# Substitutions in an antibody Fv against a Corynebacterium DUF4333 protein

The target was a DUF4333 domain-containing protein from Corynebacterium. The site combined a helix, several strands and their loops, with hydrophobic side chains bordered by many acidic ones. All structures and binding outcomes here were computed, and none was measured experimentally.

Target sequence: MRRRLMPAVLAGTLLVSGLSGCSLFGSSVSQDEVEDIISDKVGEAEDVRCKGDLEGEEDAKQTCAIQREDGDWLEFDIVVTKVDGDTVEFEPEDEQTPLDGEPDY

Starting Fv: VH: QVQLVQSGAEVKKPGASVKVSCKASGYTLLFYGIHWVRQAPGQGLEWMGWINIFKGKTNYTQMFQGRVTMTRDTSISTAYMEVSRLRSDDTAVYYCARQPLPGFSHSRLQVWGKGTTVTVSS VL: QSALTQPPSASGSPGQSVTISCTGTSSDFGDDDSISWYQQHPGKAPKLMIYEASKRASGVPDRFSGSKSGNTASLTVSGLQAEDEADYYCSSFPDDETLVFGGGTKLTVL

Computed backbone of the complex, before any changes:
């Protein structure tokens, strides 16, 4: 599975009084994009939800859940296997956990 | 380690059907395809088709037009292959092999069952 | 034609190198290097040796190497050993729908 990294963009200025965090200048694949990729690659899932973005770094992980046609949900991790410039490849790990209903994310 | 365990040897008469099973442990098949490959005695490998375990979608080689059916039961991580209207030249070892679904990773058949011998004789 | 063409046999003496070719059409190889090589000893299931044309599968000795140029893939076995005597099959999955195998090459170690 191959997807281009979105560049991290620092919005606004750092001149606010009080502490403002700087955005990390790493690359990542957005949550929505990861969910879409997973759904497309299994042949269109009923629903896919991930806890967050996937960092564009080898061995980075994210937790997701996928809804099967019978309505049951399975939770699993994805792991980045290759980063090649702006392109991130990731795979699901073998372990899945049945959920009691919808994920809470 | 992930293994594919196939059902035992079968002896069939021409005209009969055979259904071979291929079981993986746990939930590991959901993001995989199962390919079925046969090998007649003294012959090369012959691809029969594959099934997307998540969706159940299949693609068969033209040679098996209307004679092969591939199915799965995700609740027990098992794939099935059935050949109907058997002929003597269907005598072969039938292998199942697992690949990651295309798009998750580059395709490769890394995990193979040990094969199921099907003998078709009068 | 969708079949991949391999020589039916190859041979070499211990310590030598042997190259097995696998030729197809551009549609047989697709856009990705989806070429794989399998080793099969008598009575055994095939074992993945090379994938993506040149990557060794886990546990495969570095004396096995693969390459591709145009519509020809090659498997090279260097430093031949007796246990390398087996059948070797190339394969491709060019369109994510149809997998093809080559006819196989019987490698004899003399």
């Amino acid at each position: 599975m191959r997807r281009r990294l979105m560049p991290a963009v620092l919005a606004g200025t750092l001149l606010v009084s009080g502490l403002s965090g700087c955005s990390l200048f790493g690359s990542s694949v957005s949550q929505d994009e990861v969910e879409d990729i997973i759904s497309d690659k299994v042949g269109e899932a009923e629903d896919v939800r991930c806890k967050g973005d996937l960092e564009g770094e080898e061995d980075a992980k994210q937790t997701c859940a996928i809804q099967r046609e019978d309505g049951d949900w399975l939770e699993f991790d994805i792991v980045v296997t290759k980063v090649d410039g702006d392109t991130v490849e990731f795979e699901p790990e073998d372990e899945q956990t049945p959920l009691d209903g919808e994920p809470d994310y | 380690q992930v293994q594919l365990v196939q059902s035992g040897a079968e002896v069939k008469k021409p005209g009969a059907s055979v259904k071979v099973s291929c079981k993986a442990s746990g939930y590991t098949l959901l993001f995989y395809g199962i390919h079925w490959v046969r090998q007649a005695p003294g012959q090369g490998l012959e691809w029969m088709g594959w099934i997307n375990i998540f969706k159940g979608k299949t693609n068969y080689t033209q040679m098996f037009q209307g004679r092969v059916t591939m199915t799965r039961d995700t609740s027990i991580s098992t794939a099935y292959m059935e050949v109907s209207r058997l002929r003597s030249d269907d005598t072969a070892v039938y292998y199942c092999a697992r690949q990651p679904l295309p798009g998750f990773s580059h395709s490769r058949l890394q995990v193979w069952g040990k094969g199921t011998t099907v003998t078709v004789s009068s | 034609q969708s079949a991949l063409t391999q020589p039916p046999s190859a041979s070499g003496s211990p310590g030598q190198s042997v190259t097995i070719s696998c030729t197809g059409t551009s549609s047989d190889f697709g856009d990705d290097d989806s070429i794989s090589w399998y080793q099969q000893h008598p009575g055994k299931a095939p074992k993945l040796m090379i994938y993506e044309a040149s990557k060794r599968a886990s546990g495969v000795p570095d004396r096995f190497s693969g390459s591709k140029s145009g519509n020809t893939a090659s498997l090279t076995v260097s430093g031949l050993q007796a246990e390398d005597e087996a059948d070797y099959y190339c394969s491709s999955f060019p369109d994510d729908e149809t997998l093809v195998f080559g006819g196989g090459t019987k490698l004899t170690v003399l």

Numbering runs sequentially along each chain, and antibody residues are labelled heavy or light. At the start, heavy Phe31 and Phe54 lay against a target patch around Val42 and Ile66, with heavy CDR3 near target Lys41 and Pro92. Each trial modified the parent sequence, the best design up to that point.

## Trial 1: heavy Pro102Thr + Ser105Arg

In CDR3, heavy Pro102 grazed target Lys41, and heavy Ser105 hydrogen-bonded to target Glu91. The variant was predicted to bind worse and was dropped. The threonine still only grazed Lys41, the arginine found no stable partner, and a shifted pose pulled heavy Phe104 off target Lys41 and Pro92. Contacts seemed to be lost with little in return.

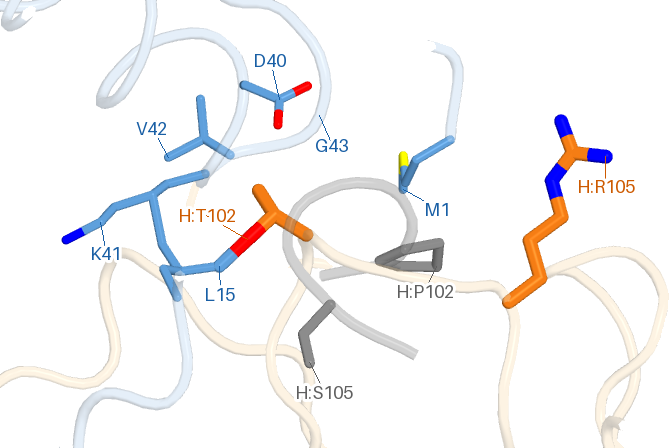
Heavy Pro102Thr + Ser105Arg near target Lys41 and Val42, with old side chains gray, new ones orange and target residues blue. Each close-up shows one of several predicted models, with close polar atoms joined by dashes; the text follows the consensus of the predictions, so the two can differ.

## Trial 2: light Ile35Leu

Light Ile35, in CDR1, had no lasting target contact. Predicted affinity was essentially unchanged, and the parent sequence stayed. Leucine also remained off the interface, which probably explained the indifference.

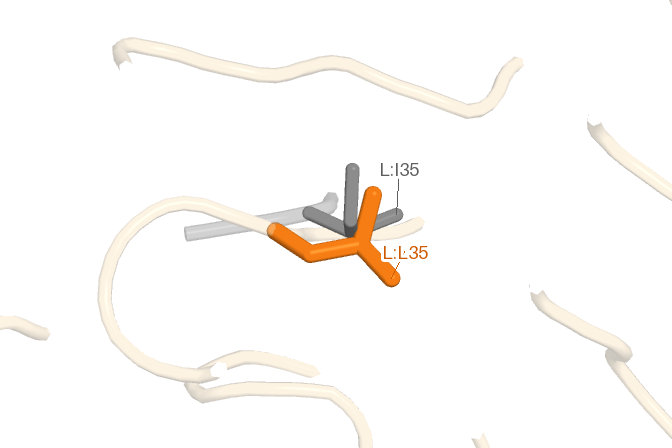
Light Ile35Leu, with no target residue near enough to draw.

## Trial 3: heavy Gly103Gln + Phe104Leu

Heavy Gly103 shared a backbone hydrogen bond with target Met1, while heavy Phe104 rested on target Lys41, Val42 and Pro92. This pair ranked far lower and was discarded. The complex could not be modelled reliably, so lost glycine flexibility and lost aromatic surface were only possible explanations.

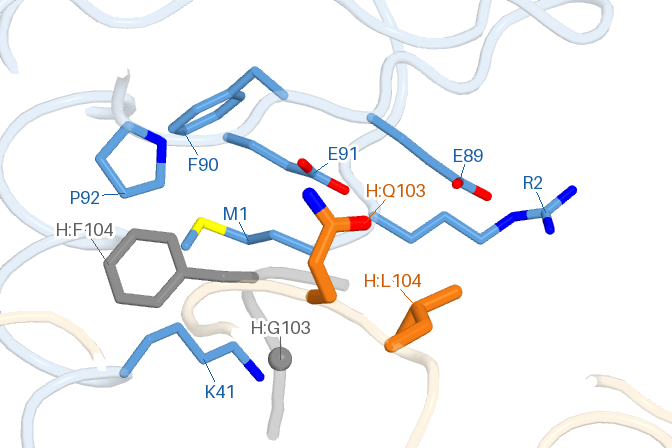
Heavy Gly103Gln + Phe104Leu overlaid on the parent's pose, near target Met1, Lys41 and Pro92.

## Trial 4: heavy Leu109Arg + light Asp95Gly

Neither CDR3 residue held a steady contact with the target. Together the substitutions were predicted to boost binding, and both entered the parent sequence. Heavy Arg109 formed salt bridges with target Glu91 and Asp94, while light Gly95 made no contact. Charge pairing was the likely reason, although removing an aspartate might also have helped against this acidic protein.

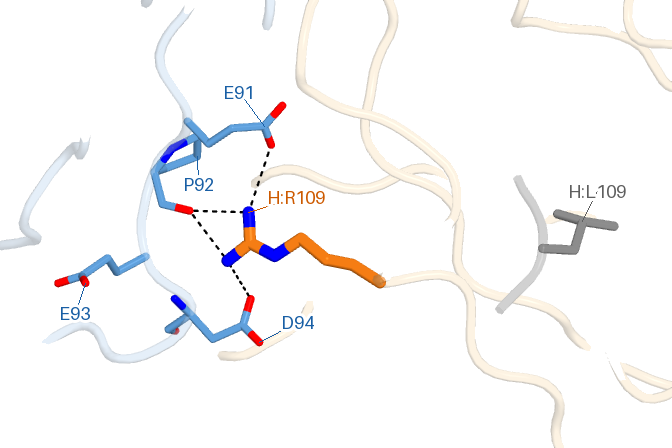
Heavy Leu109Arg beside target Glu91 and Asp94.

## Trial 5: heavy Pro100Leu

Heavy Pro100, in CDR3, did not consistently reach the target. With leucine there, predicted affinity was higher, and the substitution was kept. The longer side chain packed against target Glu91, presumably using the nonpolar stem that even a charged residue offers.

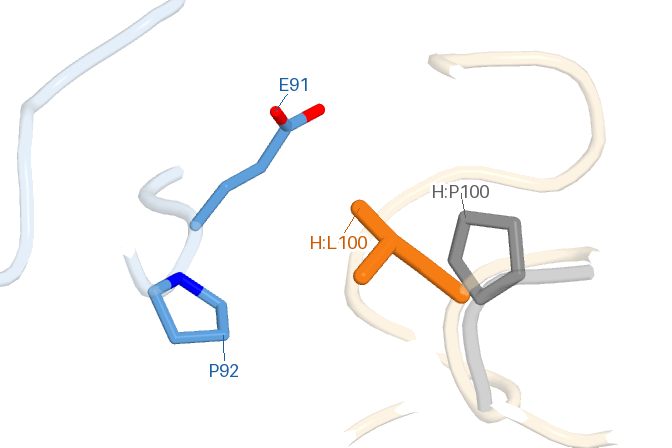
Heavy Pro100Leu next to target Glu91 and Pro92.

## Trial 6: heavy Tyr32Trp + Arg98Met

Both residues engaged target Asp94, heavy Tyr32 by a hydrogen bond and packing, heavy Arg98 by a salt bridge. Predicted affinity was much lower, so neither change was retained. Tryptophan only brushed Asp94, methionine made no stable contact, and the pose moved, separating heavy Leu100 from target Glu91. Depriving the carboxylate of two polar partners at once was the likely cost.

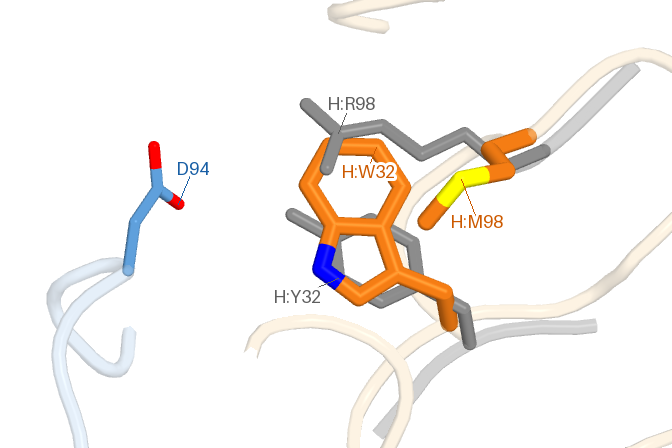
Heavy Tyr32Trp + Arg98Met around target Asp94.

## Trial 7: heavy Pro102Ile + Ser105Gly

Heavy Pro102 and Ser105 had only glancing contacts, with target Lys41 and Glu91 respectively. The variant was predicted to bind better and became the parent sequence. In a shifted pose, isoleucine nestled against target Ile38, Val42, Phe90 and Pro92, while glycine made no contact. Light Asp96 gained a salt bridge to target Lys41, and heavy Arg98 lost its bridge to target Asp94. Filling a hydrophobic pocket plausibly outweighed the losses, though glycine could have helped the loop settle.

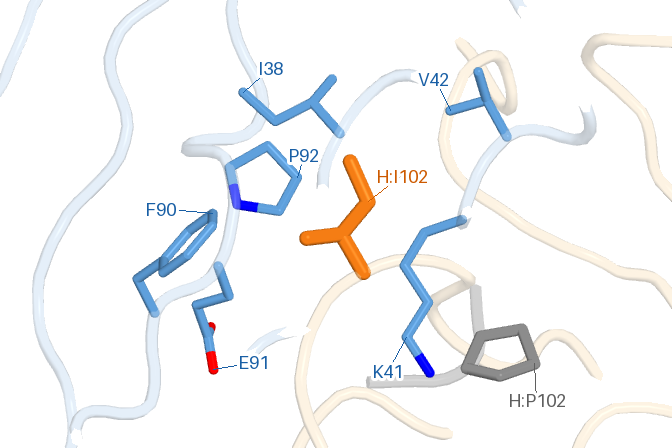
Heavy Pro102Ile among target Ile38, Val42, Phe90 and Pro92.

## Trial 8: heavy Phe31Gln + Ile102Val

Heavy Phe31, in CDR1, covered target Val42, Ile66, Phe76, Pro92 and Gln96, and heavy Ile102 occupied the neighbouring pocket. The substitutions were predicted to diminish binding sharply and were rejected. No trustworthy pose emerged. One side chain had become polar and the other shorter, possibly weakening two hydrophobic anchors together.

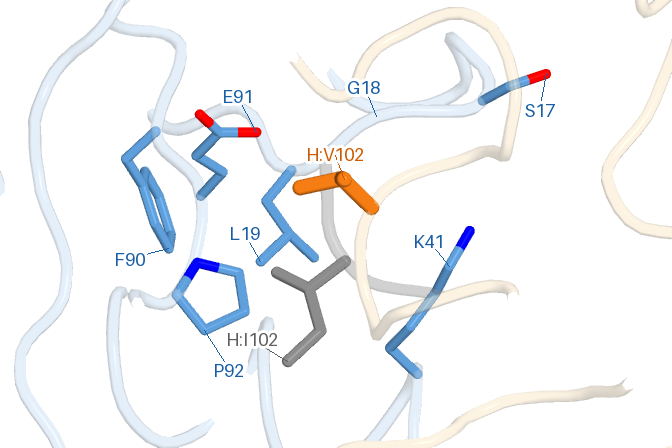
Heavy Ile102Val near target Lys41, Phe90 and Pro92.

## Trial 9: heavy Gly103Ser + light Gly95Asp

Heavy Gly103 skimmed target Phe90 and Glu91, and light Gly95 skimmed target Met1 and Arg3. The pair ranked higher and was carried forward, restoring the original light chain. Heavy Ser103 hydrogen-bonded through its backbone to target Lys41, while light Asp95 had no steady partner. As the pose shifted, heavy Phe104 reached target Phe90 and heavy Arg108 packed against target Glu91, although heavy Phe31 left target Val42 and the light Asp96 salt bridge broke. A better-seated heavy CDR3 may have been responsible.

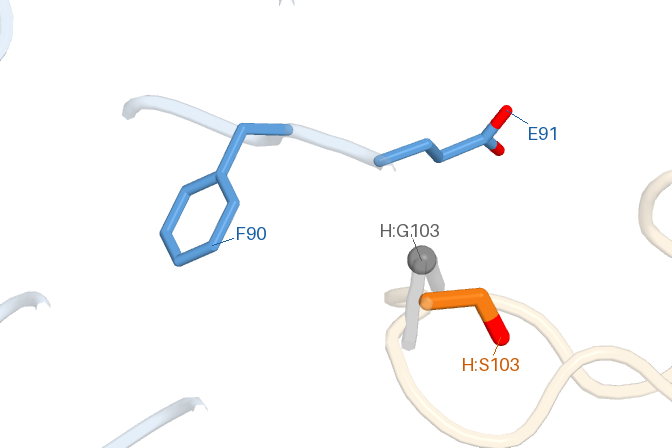
Heavy Gly103Ser beside target Phe90 and Glu91.

## Trial 10: heavy Ile102Tyr

Heavy Ile102 contacted target Ile38, Lys41, Val42, Phe90 and Pro92. Tyrosine was predicted to diminish binding, so isoleucine stayed. The ring lost Val42 and Phe90, and the pose shifted, breaking the heavy Ser103 hydrogen bond. The pocket apparently suited a branched aliphatic group better than a bulky phenol.

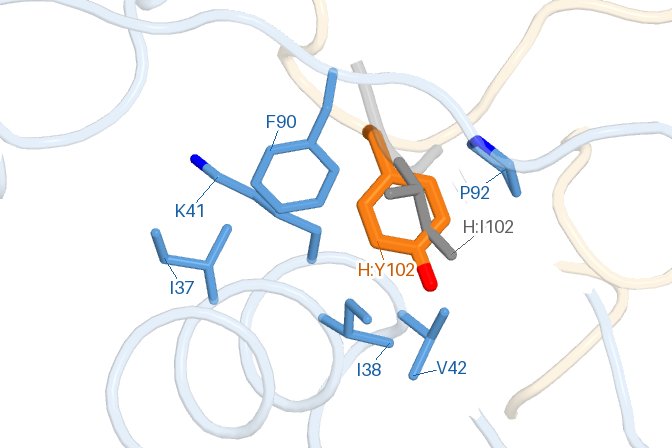
Heavy Ile102Tyr among target Ile38, Lys41, Val42 and Pro92.

## Trial 11: heavy Phe54Gly + Phe104Leu

Heavy Phe54, in CDR2, lay on target Val42, Ala45, Ile66 and Arg68, and heavy Phe104 on target Lys41, Glu89 and Phe90. The variant was predicted to bind far worse and was set aside. Glycine scarcely met the target, and leucine held no stable contact. In the altered pose, heavy Asn52 and Lys55 lost their original polar bonds, suggesting that ring packing had helped position CDR2.

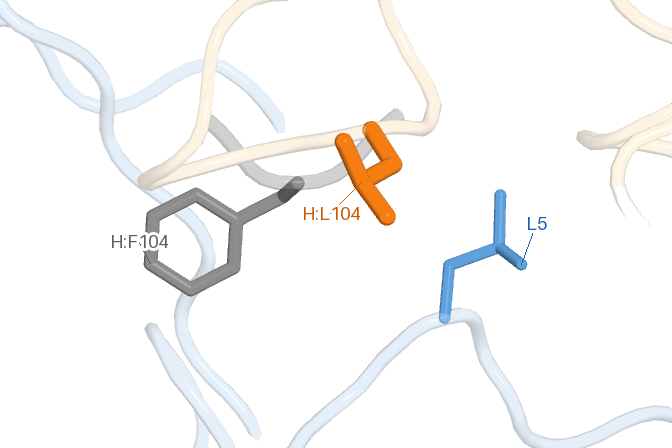
Heavy Phe104Leu, with target Leu5 drawn.

## Trial 12: heavy Phe31Met + Arg108Tyr

Heavy Phe31 touched target Ile66, Phe76, Pro92 and Gln96, while heavy Arg108, in CDR3, formed a salt bridge with target Glu91. The variant ranked about level with the parent sequence, which was retained. Methionine packed against target Val42, Ile66 and Phe76, and tyrosine made no lasting contact. New packing by heavy Leu30 and Leu101 may have offset the missing salt bridge.

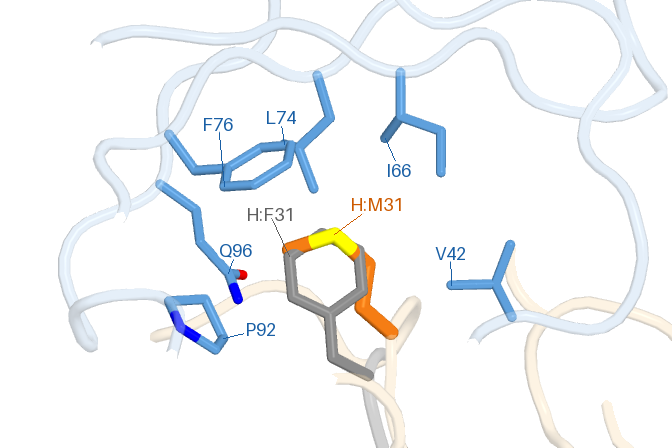
Heavy Phe31Met against target Val42, Ile66 and Phe76.

## Trial 13: heavy Phe31Lys + Ser103Ala

Heavy Phe31 sat on the patch around target Ile66 and Phe76, and the heavy Ser103 backbone bonded to target Lys41. Predicted affinity was far lower, and the pair was dropped. With no dependable pose the cause was uncertain, but placing a charge on a hydrophobic patch seemed likelier than losing the serine hydroxyl.

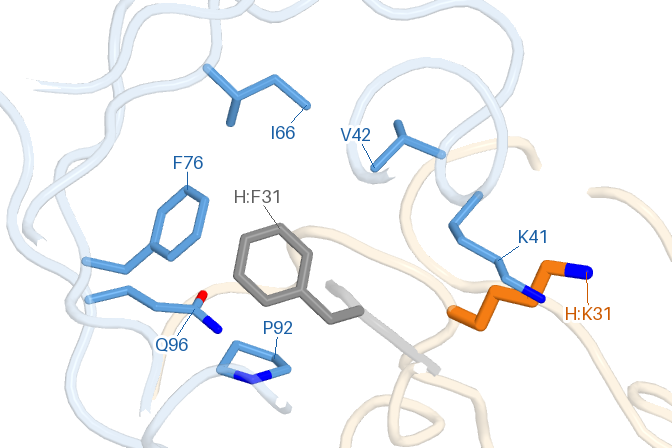
Heavy Phe31Lys near target Ile66, Phe76 and Pro92.

## Trial 14: heavy Phe54Leu + Lys55Asp

Heavy Phe54 spanned target Val42, Ala45, Ile66 and Arg68. Heavy Lys55 touched target Gly43, hydrogen-bonded to the Glu44 backbone and formed a salt bridge with Glu69. The variant ranked much lower and was not kept. The pose shifted, leaving leucine on target Val42 and Glu46 and aspartate only loosely in contact. Reduced packing and a negative charge near glutamates could both have contributed.

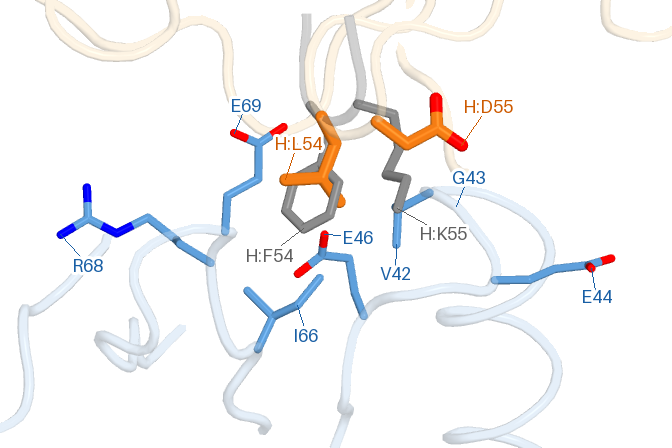
Heavy Phe54Leu + Lys55Asp near target Val42, Glu44 and Glu69.

## Trial 15: heavy Phe31Met + Leu101Trp

Heavy Phe31 rested on target Ile66, Phe76, Pro92 and Gln96, while heavy Leu101, in CDR3, brushed target Lys41 and Val42. This variant was predicted to bind much worse, and the parent sequence stood. Methionine preserved the phenylalanine's contacts, and tryptophan packed broadly, including against target Ile38, Phe76 and Phe90. However, the pose moved, and heavy Ile102 lost target Ile38, heavy Leu100 lost Pro92, and heavy Tyr32 lost its bond to Asp94. Since methionine was tolerated in trial 12, crowding by tryptophan was the likelier cause.

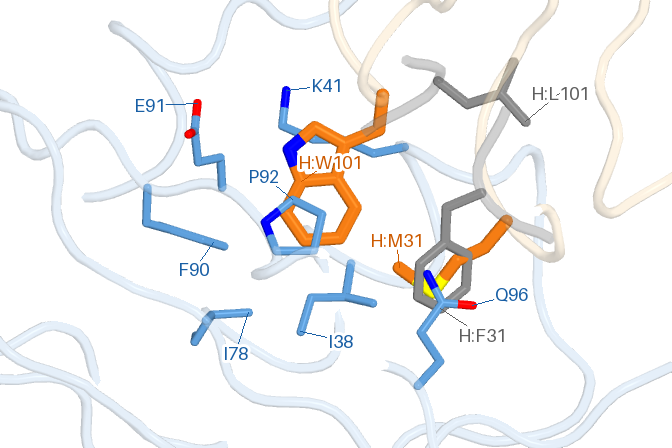
Heavy Phe31Met + Leu101Trp near target Ile38, Phe90 and Pro92.

## The final design

The best design came from trial 9 and carried heavy Pro100Leu + Pro102Ile + Gly103Ser + Ser105Gly + Leu109Arg, all in CDR3. Its predicted affinity was far higher than the starting Fv's, and its interface was modelled with confidence.

Final Fv: VH: QVQLVQSGAEVKKPGASVKVSCKASGYTLLFYGIHWVRQAPGQGLEWMGWINIFKGKTNYTQMFQGRVTMTRDTSISTAYMEVSRLRSDDTAVYYCARQLLISFGHSRRQVWGKGTTVTVSS VL: QSALTQPPSASGSPGQSVTISCTGTSSDFGDDDSISWYQQHPGKAPKLMIYEASKRASGVPDRFSGSKSGNTASLTVSGLQAEDEADYYCSSFPDDETLVFGGGTKLTVL

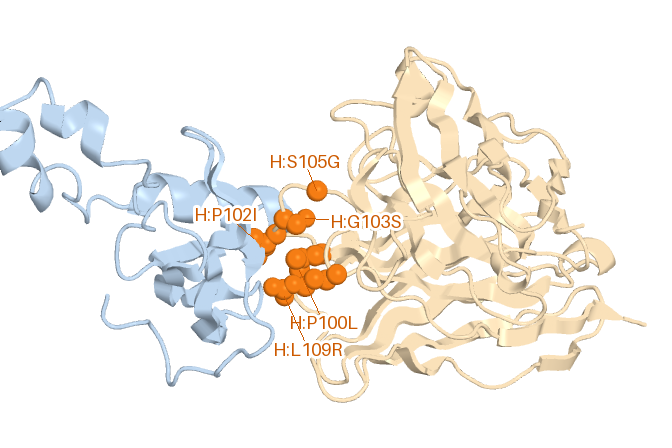
The final complex, with the target pale blue, the Fv pale orange and substituted side chains as orange spheres.

## What this target wanted from a binder

The predictions favored a hydrophobic centre supplied by the heavy chain. This meant phenylalanine or possibly methionine at heavy 31 over target Ile66 and Phe76, isoleucine at heavy 102 between target Ile38 and Phe90, leucine at heavy 100, and phenylalanines at heavy 54 and 104.

Around that centre, they favored partners for the target's acids: heavy Lys55 for Glu69, heavy Tyr32 for Asp94, and heavy Arg109 for both Glu91 and Asp94. The salt bridge from heavy Arg108 appeared replaceable.

Variants ranked lower when they had polar residues at heavy 31, smaller ones at heavy 54 or 104, an acid at heavy 55, or large aromatics at heavy 101 or 102. Of these, only tyrosine at heavy 102 was tested alone, so the other cautions remained inferences from paired substitutions.